# Nanobody variants against the growth inhibitor PemK

Target, PemK from Streptomycetaceae: MRPLRRGQVWTIPTVGRERTFMIVQNDSVAALHPGAALCALVDTIGDRRESLVTVRITSPVEGVVLAPDLYTSRHHRFEQGRYLGDVDPEEMERVDVALRAVLGL

Starting nanobody, numbered sequentially along the chain: EVQLVESGGRLVRTGGSLRLSCAASGFTSDIAPWGWFRQAPGKEREVVAAINIRMGITWHADSVKGRFTISRDNAKNTVYLQMNSLKPEDTAVYYCAAYAIFPERGTAEDYWGQGTQVTVSS

Predicted complex (target, then binder):
């Protein structure tokens, strides 16, 4: 399976439906704790709009990254999932600002 | 009640400068992320600049990097957008936005101003 890295977008099967996530975990922490990854939910169905804490992305998919919606997904879930690609660096910088705001950092 | 009021939009010539202001009431701006969005006719609203209030960390879209600067004045509960080297492509309604957190209520919400028109003539 592909090594999990910050900025990757995946679809993952969950109870009742498939969900889209972006990995936001620090790569060094991920290497030390390989059982799971911290992710932000990505809205790909068009229900959520961009704001200061929700970030529109255009690649690898069209969607809105929901910085307040953080989940830990176990490594096994990614094995059942599908890698979609990486978020562009400019868009990832914007996500970083949103995450800092949500976390009070 | 939270209110954001933009001001400073007007007609300017290409190459000119303009400073937008966004005054906030009803929450402390030092814990809310603030930012500027713009919407040109027939286009989707886009983020222009954002500031993490607590850390002072700023972000600017590539299309305005080096020309626009977001800043804040905590004493006045106000954020600014300094716009230099203006181009006709910068013509849009500019919106101030904030994400307000109310720990005592357990809520967090987006707030938007009414917008201020910036027009850049050739």
């Amino acid at each position: 399976m592909r090594p999990l890295r910050r900025g990757q977008v995946w679809t993952i099967p969950t109870v009742g439906r498939e969900r889209t996530f972006m990995i936001v975990q620090n790569d060094s922490v991920a290497a030390l704790h390989p059982g799971a990854a911290l992710c932000a939910l990505v809205d790909t169905i068009g229900d959520r709009r961009e704001s200061l804490v929700t970030v529109r992305i255009t690649s690898p998919v069209e969607g809105v990254v929901l910085a307040p919606d953080l989940y830990t997904s176990r490594h096994h879930r990614f094995e059942q999932g599908r890698y979609l690609g990486d978020v562009d660096p400019e868009e990832m910088e914007r996500v970083d600002v949103a995450l800092r705001a949500v976390l009070g950092l | 009640e939270v209110q954001l009021v933009e001001s400073g939009g007007r007609l300017v010539r290409t190459g000119g400068s303009l400073r937008l202001s966004c005054a906030a009431s009803g929450f402390t701006s030092d814990i809310a992320p603030w930012g500027w969005f713009r919407q040109a006719p027939g286009k989707e609203r886009e983020v222009v600049a954002a500031i993490n209030i607590r850390m002072g960390i700023t972000w600017h879209a590539d299309s305005v990097k080096g020309r626009f600067t977001i800043s804040r004045d905590n004493a006045k509960n106000t954020v600014y957008l300094q716009m230099n080297s203006l181009k006709p492509e910068d013509t849009a309604v500019y919106y101030c936005a904030a994400y307000a957190i109310f720990p005592e209520r357990g809520t967090a919400e987006d707030y938007w101003g009414q917008g201020t028109q910036v027009t850049v003539s050739s």

All structures and binding effects described here were computed, and would need experiments to confirm them.

## p.Ala50Leu

Following p.Ala50Leu, the complex was predicted to be less stable, and the starting design remained the current lead. Ala50 in CDR2 had grazed target Leu52 and Val97, whereas the variant had no reliable pose. Leucine may have been too bulky for the space, despite its nonpolar neighbours.

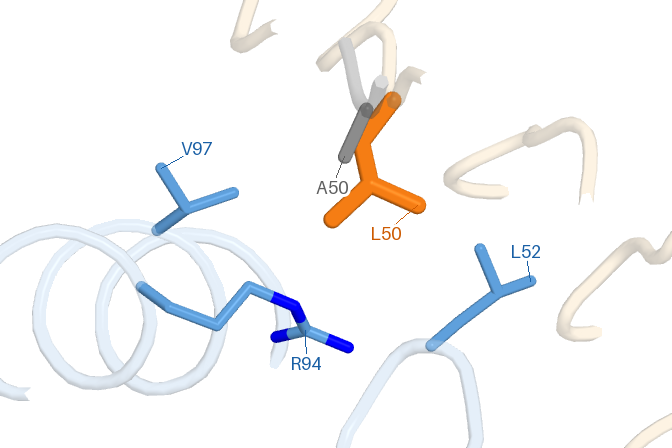
p.Ala50Leu, with the old side chain in gray, the new one in orange, and target Leu52, Arg94 and Val97 in blue. Only one of the repeated predictions is pictured each time, with dashes for its possible hydrogen bonds; a bond that most other predictions lack is treated as absent in the text.

## p.Tyr99Leu

Introduced into the current lead, p.Tyr99Leu produced a predicted loss in binding. Tyr99 in CDR3 had rested against target Val53, and with leucine the nanobody could not be placed with confidence. Hydrophobicity alone apparently did not replace the broad aromatic ring.

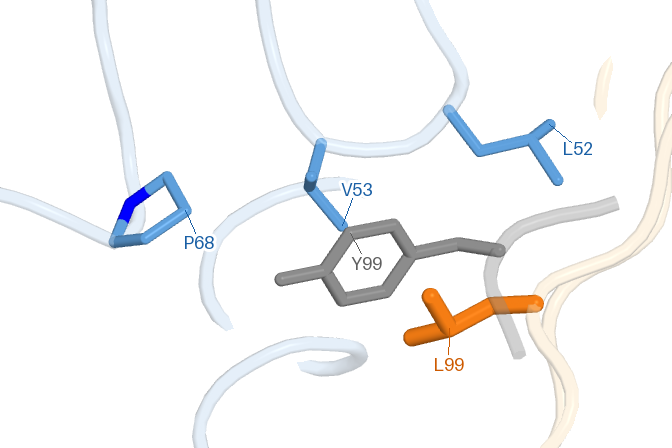
p.Tyr99Leu beside target Leu52, Val53 and Pro68.

## p.Ala97Gly

The p.Ala97Gly variant was dropped, as it was expected to bind worse. Ala97 in CDR3 had packed against target Leu52, and glycine left the binding mode uncertain. Removing the methyl group probably cost a close contact and loosened the backbone.

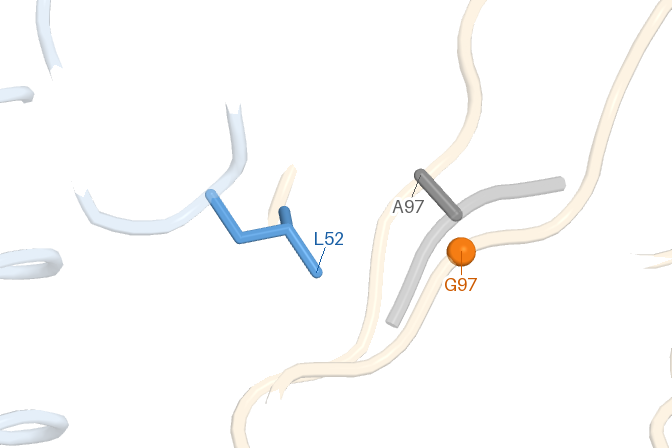
p.Ala97Gly beside target Leu52.

## p.Trp34Met

Following p.Trp34Met, the modelled complex was more stable, and this variant became the current lead. Both residues at this CDR1 position only brushed target Leu52, and binder Arg54 lost its hydrogen bond to the target Gly104 backbone. The contacts did not explain the gain.

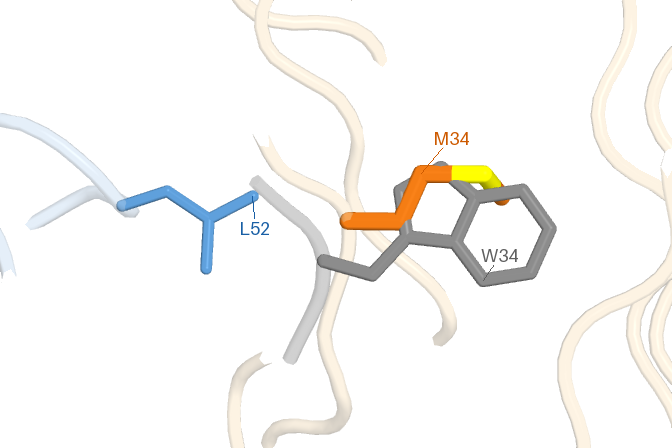
p.Trp34Met beside target Leu52.

## p.Asp110Gln

In the current lead, p.Asp110Gln produced no net change in predicted binding and was not kept. Asp110 in CDR3 had hydrogen-bonded to target Ser51. Glutamine instead lay against target Ser51 and Leu52 and hydrogen-bonded to the latter's backbone. Binder Trp112 lost its contact with target Ser51, possibly offsetting those additions.

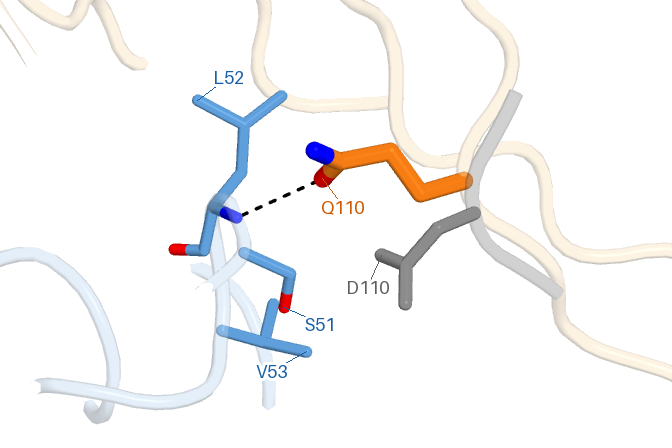
p.Asp110Gln with target Ser51, Leu52 and Val53.

## p.Gly35Ile

The p.Gly35Ile variant was rejected, with far worse predicted binding. Gly35 in CDR1 had sat just within reach of target Leu52, and isoleucine gave no dependable pose. A branched side chain may have taken up room that the target loop needed.

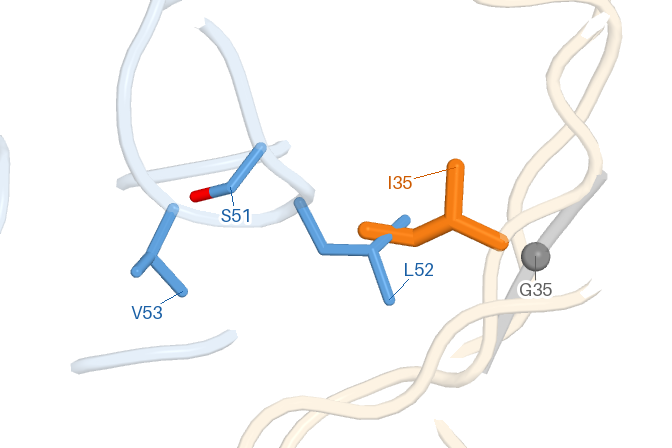
p.Gly35Ile overlaid on the earlier design's pose, with target Ser51, Leu52 and Val53.

## p.Met34Leu, p.Trp59Arg and p.Ala98Val

Following p.Met34Leu, p.Trp59Arg and p.Ala98Val, the complex was computed to be far less stable. Binder Met34 and Ala98 had skimmed target Leu52, while Trp59 in CDR2 had covered target Arg94 and Val97. No convincing pose remained. The new arginine might have been repelled by target Arg94, but the three effects could not be separated.

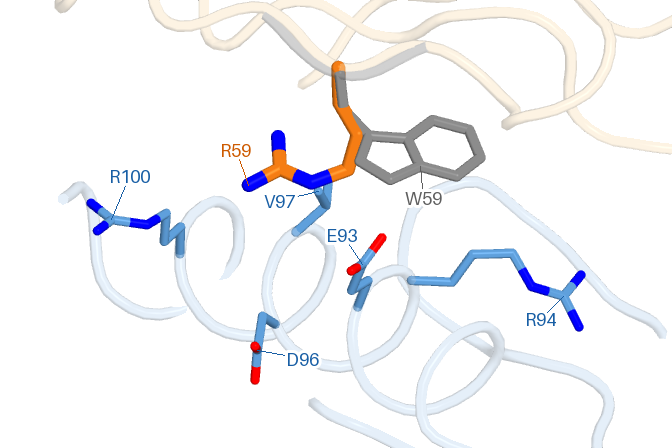
p.Trp59Arg overlaid on the earlier design's pose, near target Glu93, Arg94, Val97 and Arg100.

## p.Asp110Glu

Introduced into the current lead, p.Asp110Glu weakened predicted binding. Aspartate had hydrogen-bonded to target Ser51, whereas the glutamate variant could not be reliably positioned. With the charge unchanged, the extra length was the likely difficulty for an acid here.

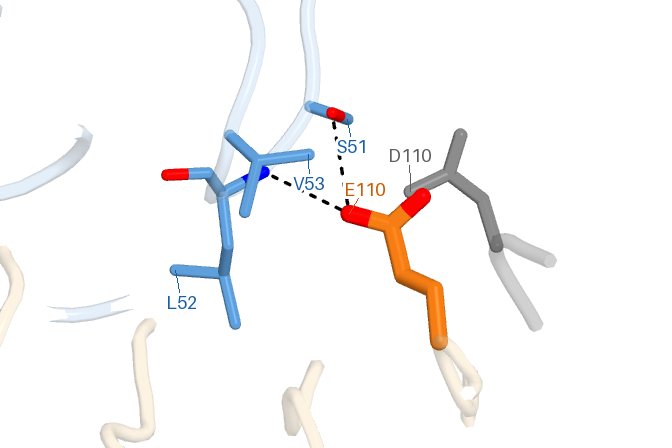
p.Asp110Glu with target Ser51, Leu52 and Val53.

## p.Asn52Leu

The p.Asn52Leu variant was a keeper, predicted to bind better, and the change joined Met34 in the current lead. Asn52 in CDR2 had hydrogen-bonded to the backbone of target Leu105. Leucine exchanged that bond for packing against Val97, Arg100 and Ala101 on the target helix. Burying this largely nonpolar patch probably outweighed the lost bond.

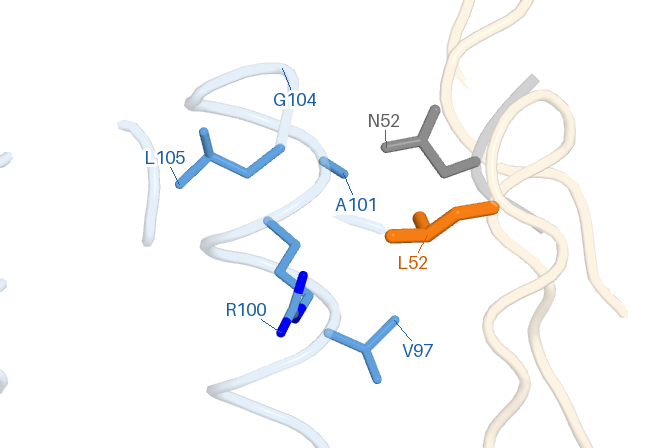
p.Asn52Leu among target Val97, Arg100, Ala101 and Leu105.

## p.Tyr99His

Following p.Tyr99His, the modelled complex was less stable, so tyrosine stayed. Histidine kept the contact with target Val53 and also reached target Leu52, so the contacts alone did not account for the loss. Its smaller, more polar ring may have suited these nonpolar residues less well.

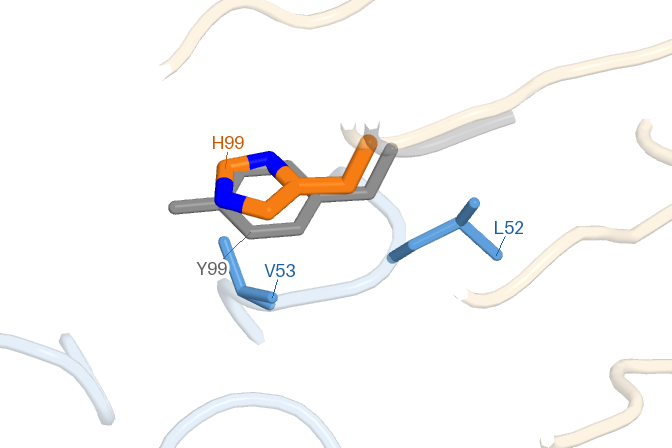
p.Tyr99His beside target Leu52 and Val53.

## p.Ala97Met

Placed in the current lead, p.Ala97Met produced a computed loss in binding. Methionine retained alanine's contact with target Leu52 and added target Ser51, but binder Pro33 no longer packed against target Leu52. Together with the glycine result, this suggested a space sized for alanine.

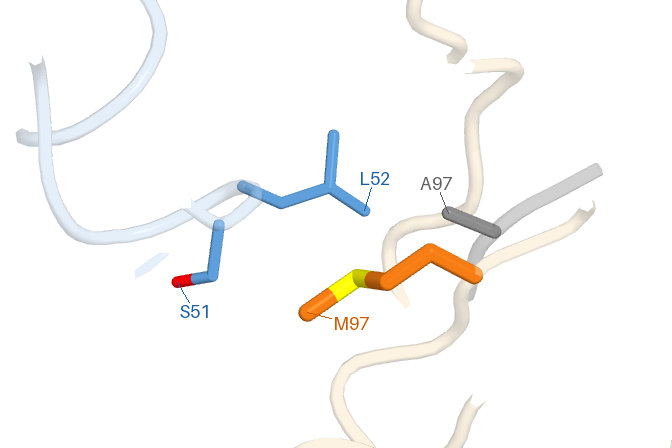
p.Ala97Met beside target Ser51 and Leu52.

## p.Gly35Ser

The p.Gly35Ser variant was dropped, as it was expected to bind far worse. Serine, like glycine, only grazed target Leu52, but binder Phe37 and Ala97 lost their packing there, and binder Val47 parted from target Glu50. Binder Arg45 gained a hydrogen bond to the target Glu50 backbone while nearing the like charge of target Arg49. Even a small side chain seemed to unseat the target loop, consistent with the isoleucine result.

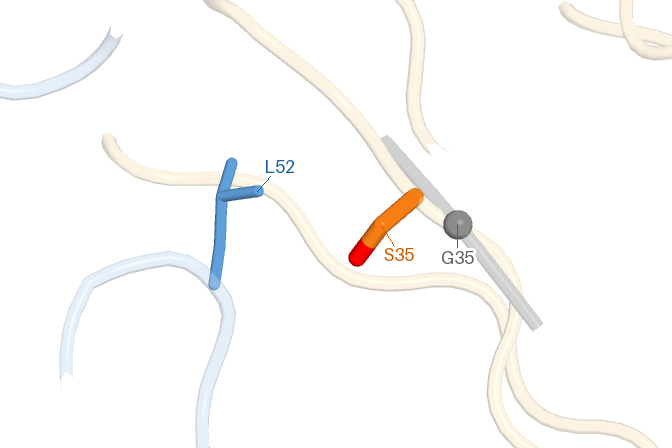
p.Gly35Ser beside target Leu52.

## p.Trp59Lys and p.Tyr99Glu

Following p.Trp59Lys and p.Tyr99Glu, the complex was predicted to be far less stable. Binder Trp59 had lain across target Glu93, Arg94 and Val97, and binder Tyr99 against target Val53. The variant had no trustworthy pose. Replacing rings with charged chains plausibly removed packing, although neither change was tested alone.

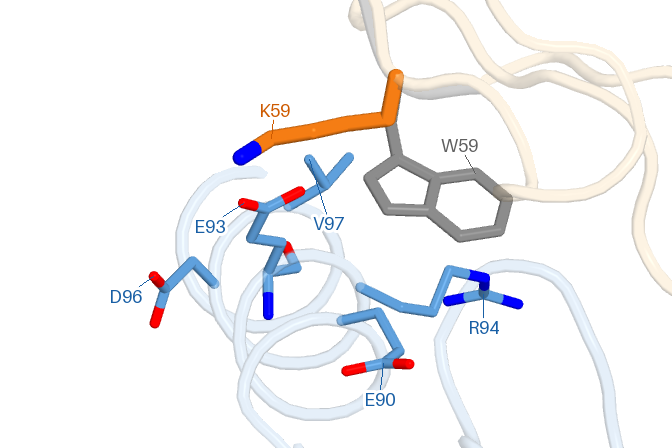
p.Trp59Lys overlaid on the earlier design's pose, near target Glu90, Glu93, Arg94 and Val97.

## p.Leu52Met

Introduced into the current lead, p.Leu52Met produced a predicted loss in binding. Methionine kept the binder leucine's contacts with target Val97 and Arg100 but not Ala101. Binder Ile53 gained contact with target Gly104, while binder Pro33 lost its packing against target Leu52. Leucine's branched shape probably fitted the helix better.

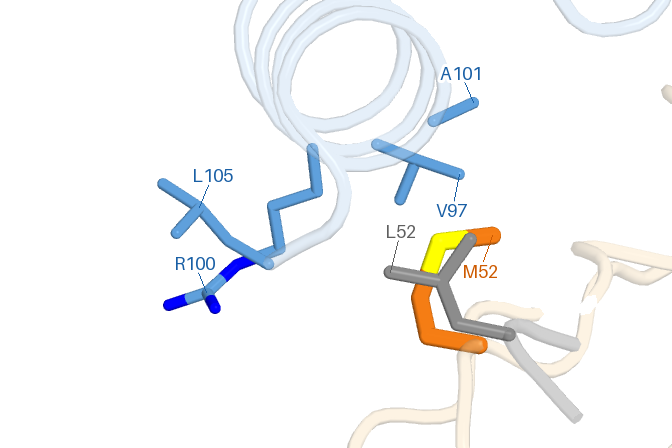
Binder p.Leu52Met among target Val97, Arg100, Ala101 and Leu105.

## p.Pro33Gly, p.Gly35Phe and p.Trp59Lys

The variant with p.Pro33Gly, p.Gly35Phe and p.Trp59Lys was discarded, with far worse computed binding. Binder Pro33 had contacted target Leu52 and Ala101, Gly35 had brushed that same leucine, and Trp59 had covered target Glu93, Arg94 and Val97. No clear pose emerged. Crowding at binder position 35 would fit the earlier results, but any of the changes could have contributed.

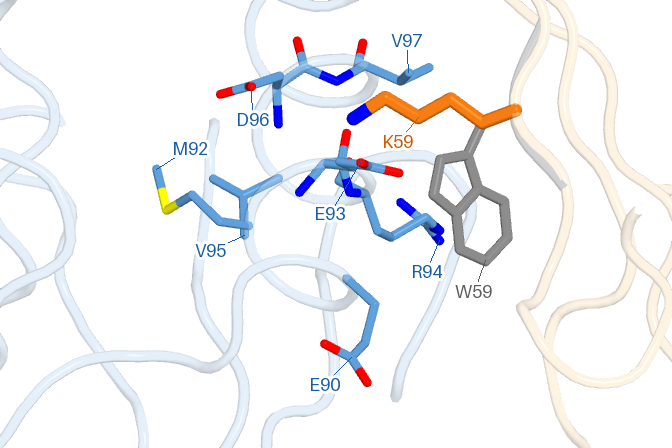
p.Trp59Lys overlaid on the earlier design's pose, with target residues including Glu93, Arg94 and Val97.

## p.Met55Thr and p.Asp110Gln

Following p.Met55Thr and p.Asp110Gln, the modelled complex was more stable, and both changes entered the current lead. Threonine in CDR2, like methionine, scarcely reached target Leu105. Binder Asp110 by now only skimmed target Ser51, Leu52 and Val53. Glutamine packed against the first two and hydrogen-bonded to the target Leu52 backbone, although binder Pro33 lost its packing on that residue.

Unlike a carboxylate, glutamine's amide can donate hydrogen bonds and carries no charge to bury. However, p.Asp110Gln alone had been neutral earlier, so the gain could have come from Thr55, the pairing or the intervening p.Asn52Leu background.

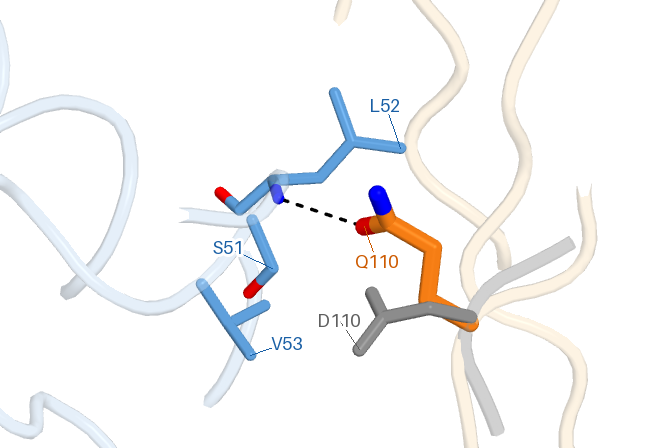
p.Asp110Gln beside target Ser51, Leu52 and Val53.

## p.Ile57Arg and p.Gln110Glu

Added to the current lead, p.Ile57Arg and p.Gln110Glu produced a large predicted loss in binding. Arginine in CDR2 kept isoleucine's contact with target Arg100 but brought positive charges together. Glutamate hydrogen-bonded to target Ser51, giving up glutamine's packing and backbone bond. Binder Arg45 also neared target Arg49, binder Val47 left target Glu50, and binder Arg54 lost its bond to target Gly104, which had re-formed in the current lead. Repulsion and lost packing were both plausible causes, and neither was isolated.

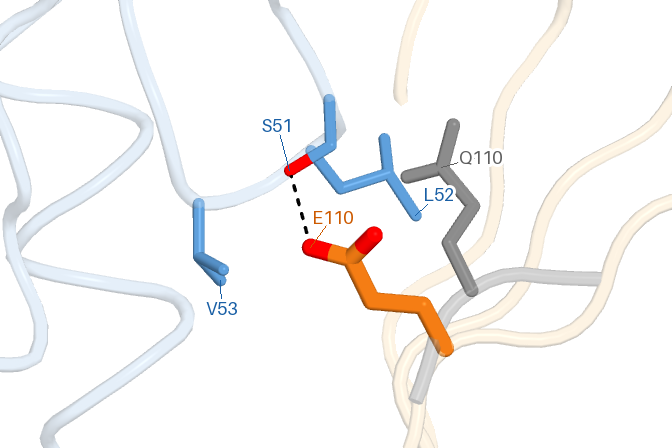
p.Gln110Glu beside target Ser51, Leu52 and Val53.

## p.Ala32Gln, p.Pro33Ile and p.Thr58Ala

The variant with p.Ala32Gln, p.Pro33Ile and p.Thr58Ala was a keeper, expected to bind better. In CDR1, Gln32 met target Ala101 where alanine had made no lasting contact. Pro33 had packed only against target Ala101, whereas isoleucine also reached target Leu52. Position 58 in CDR2 had no steady contact before or after. Fuller packing between the target's loop and helix may have helped, but no single change could be credited.

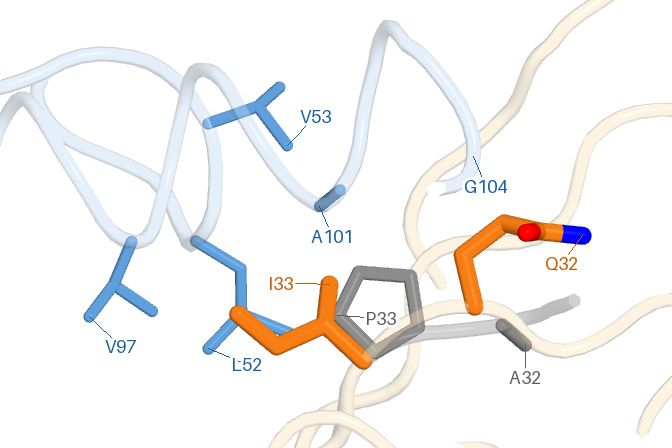
p.Pro33Ile and p.Ala32Gln with target Leu52, Val53, Val97 and Ala101.

## The resulting design and PemK's preferences

This last variant was the best overall and was predicted to bind far better than the start, with a confidently modelled interface. It carried p.Ala32Gln, p.Pro33Ile, p.Trp34Met, p.Asn52Leu, p.Met55Thr, p.Thr58Ala and p.Asp110Gln.

Final nanobody: EVQLVESGGRLVRTGGSLRLSCAASGFTSDIQIMGWFRQAPGKEREVVAAILIRTGIAWHADSVKGRFTISRDNAKNTVYLQMNSLKPEDTAVYYCAAYAIFPERGTAEQYWGQGTQVTVSS

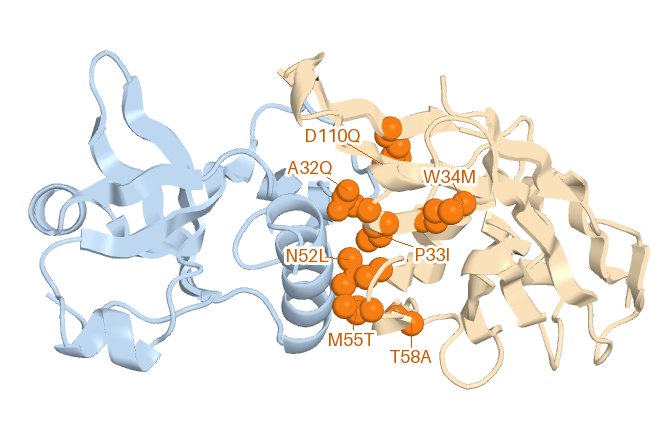
The whole final complex, with the target in pale blue, the binder in pale orange and side chains that differ from the start as orange spheres.

The predictions favored close, mostly nonpolar packing on two parts of PemK. On the target loop, Leu52 was surrounded by binder Ile33, Phe37, Ala97, Tyr99 and Gln110. The preferred binder had no side chain at 35, a methyl group at 97 and tyrosine's ring at 99. At 110, neutral glutamine reached the target backbone, though it accompanied a gain only in combination. Methionine was favored over tryptophan at 34 for reasons the contacts did not reveal.

On the target helix, the predictions favored leucine at binder position 52, against target Val97, Arg100 and Ala101. Binder Gln32, Ile57 and Trp59 extended that coverage. Salt bridges from binder Glu44 to target Arg56 and from binder Lys65 to target Glu93 also appeared, but their value was untested.

The predictions disfavored filling binder position 35, enlarging Ala50, resizing Ala97, replacing Tyr99 and putting glutamate at 110. Positive charges at 57 or 59 also looked best avoided, although that evidence came only from combined changes.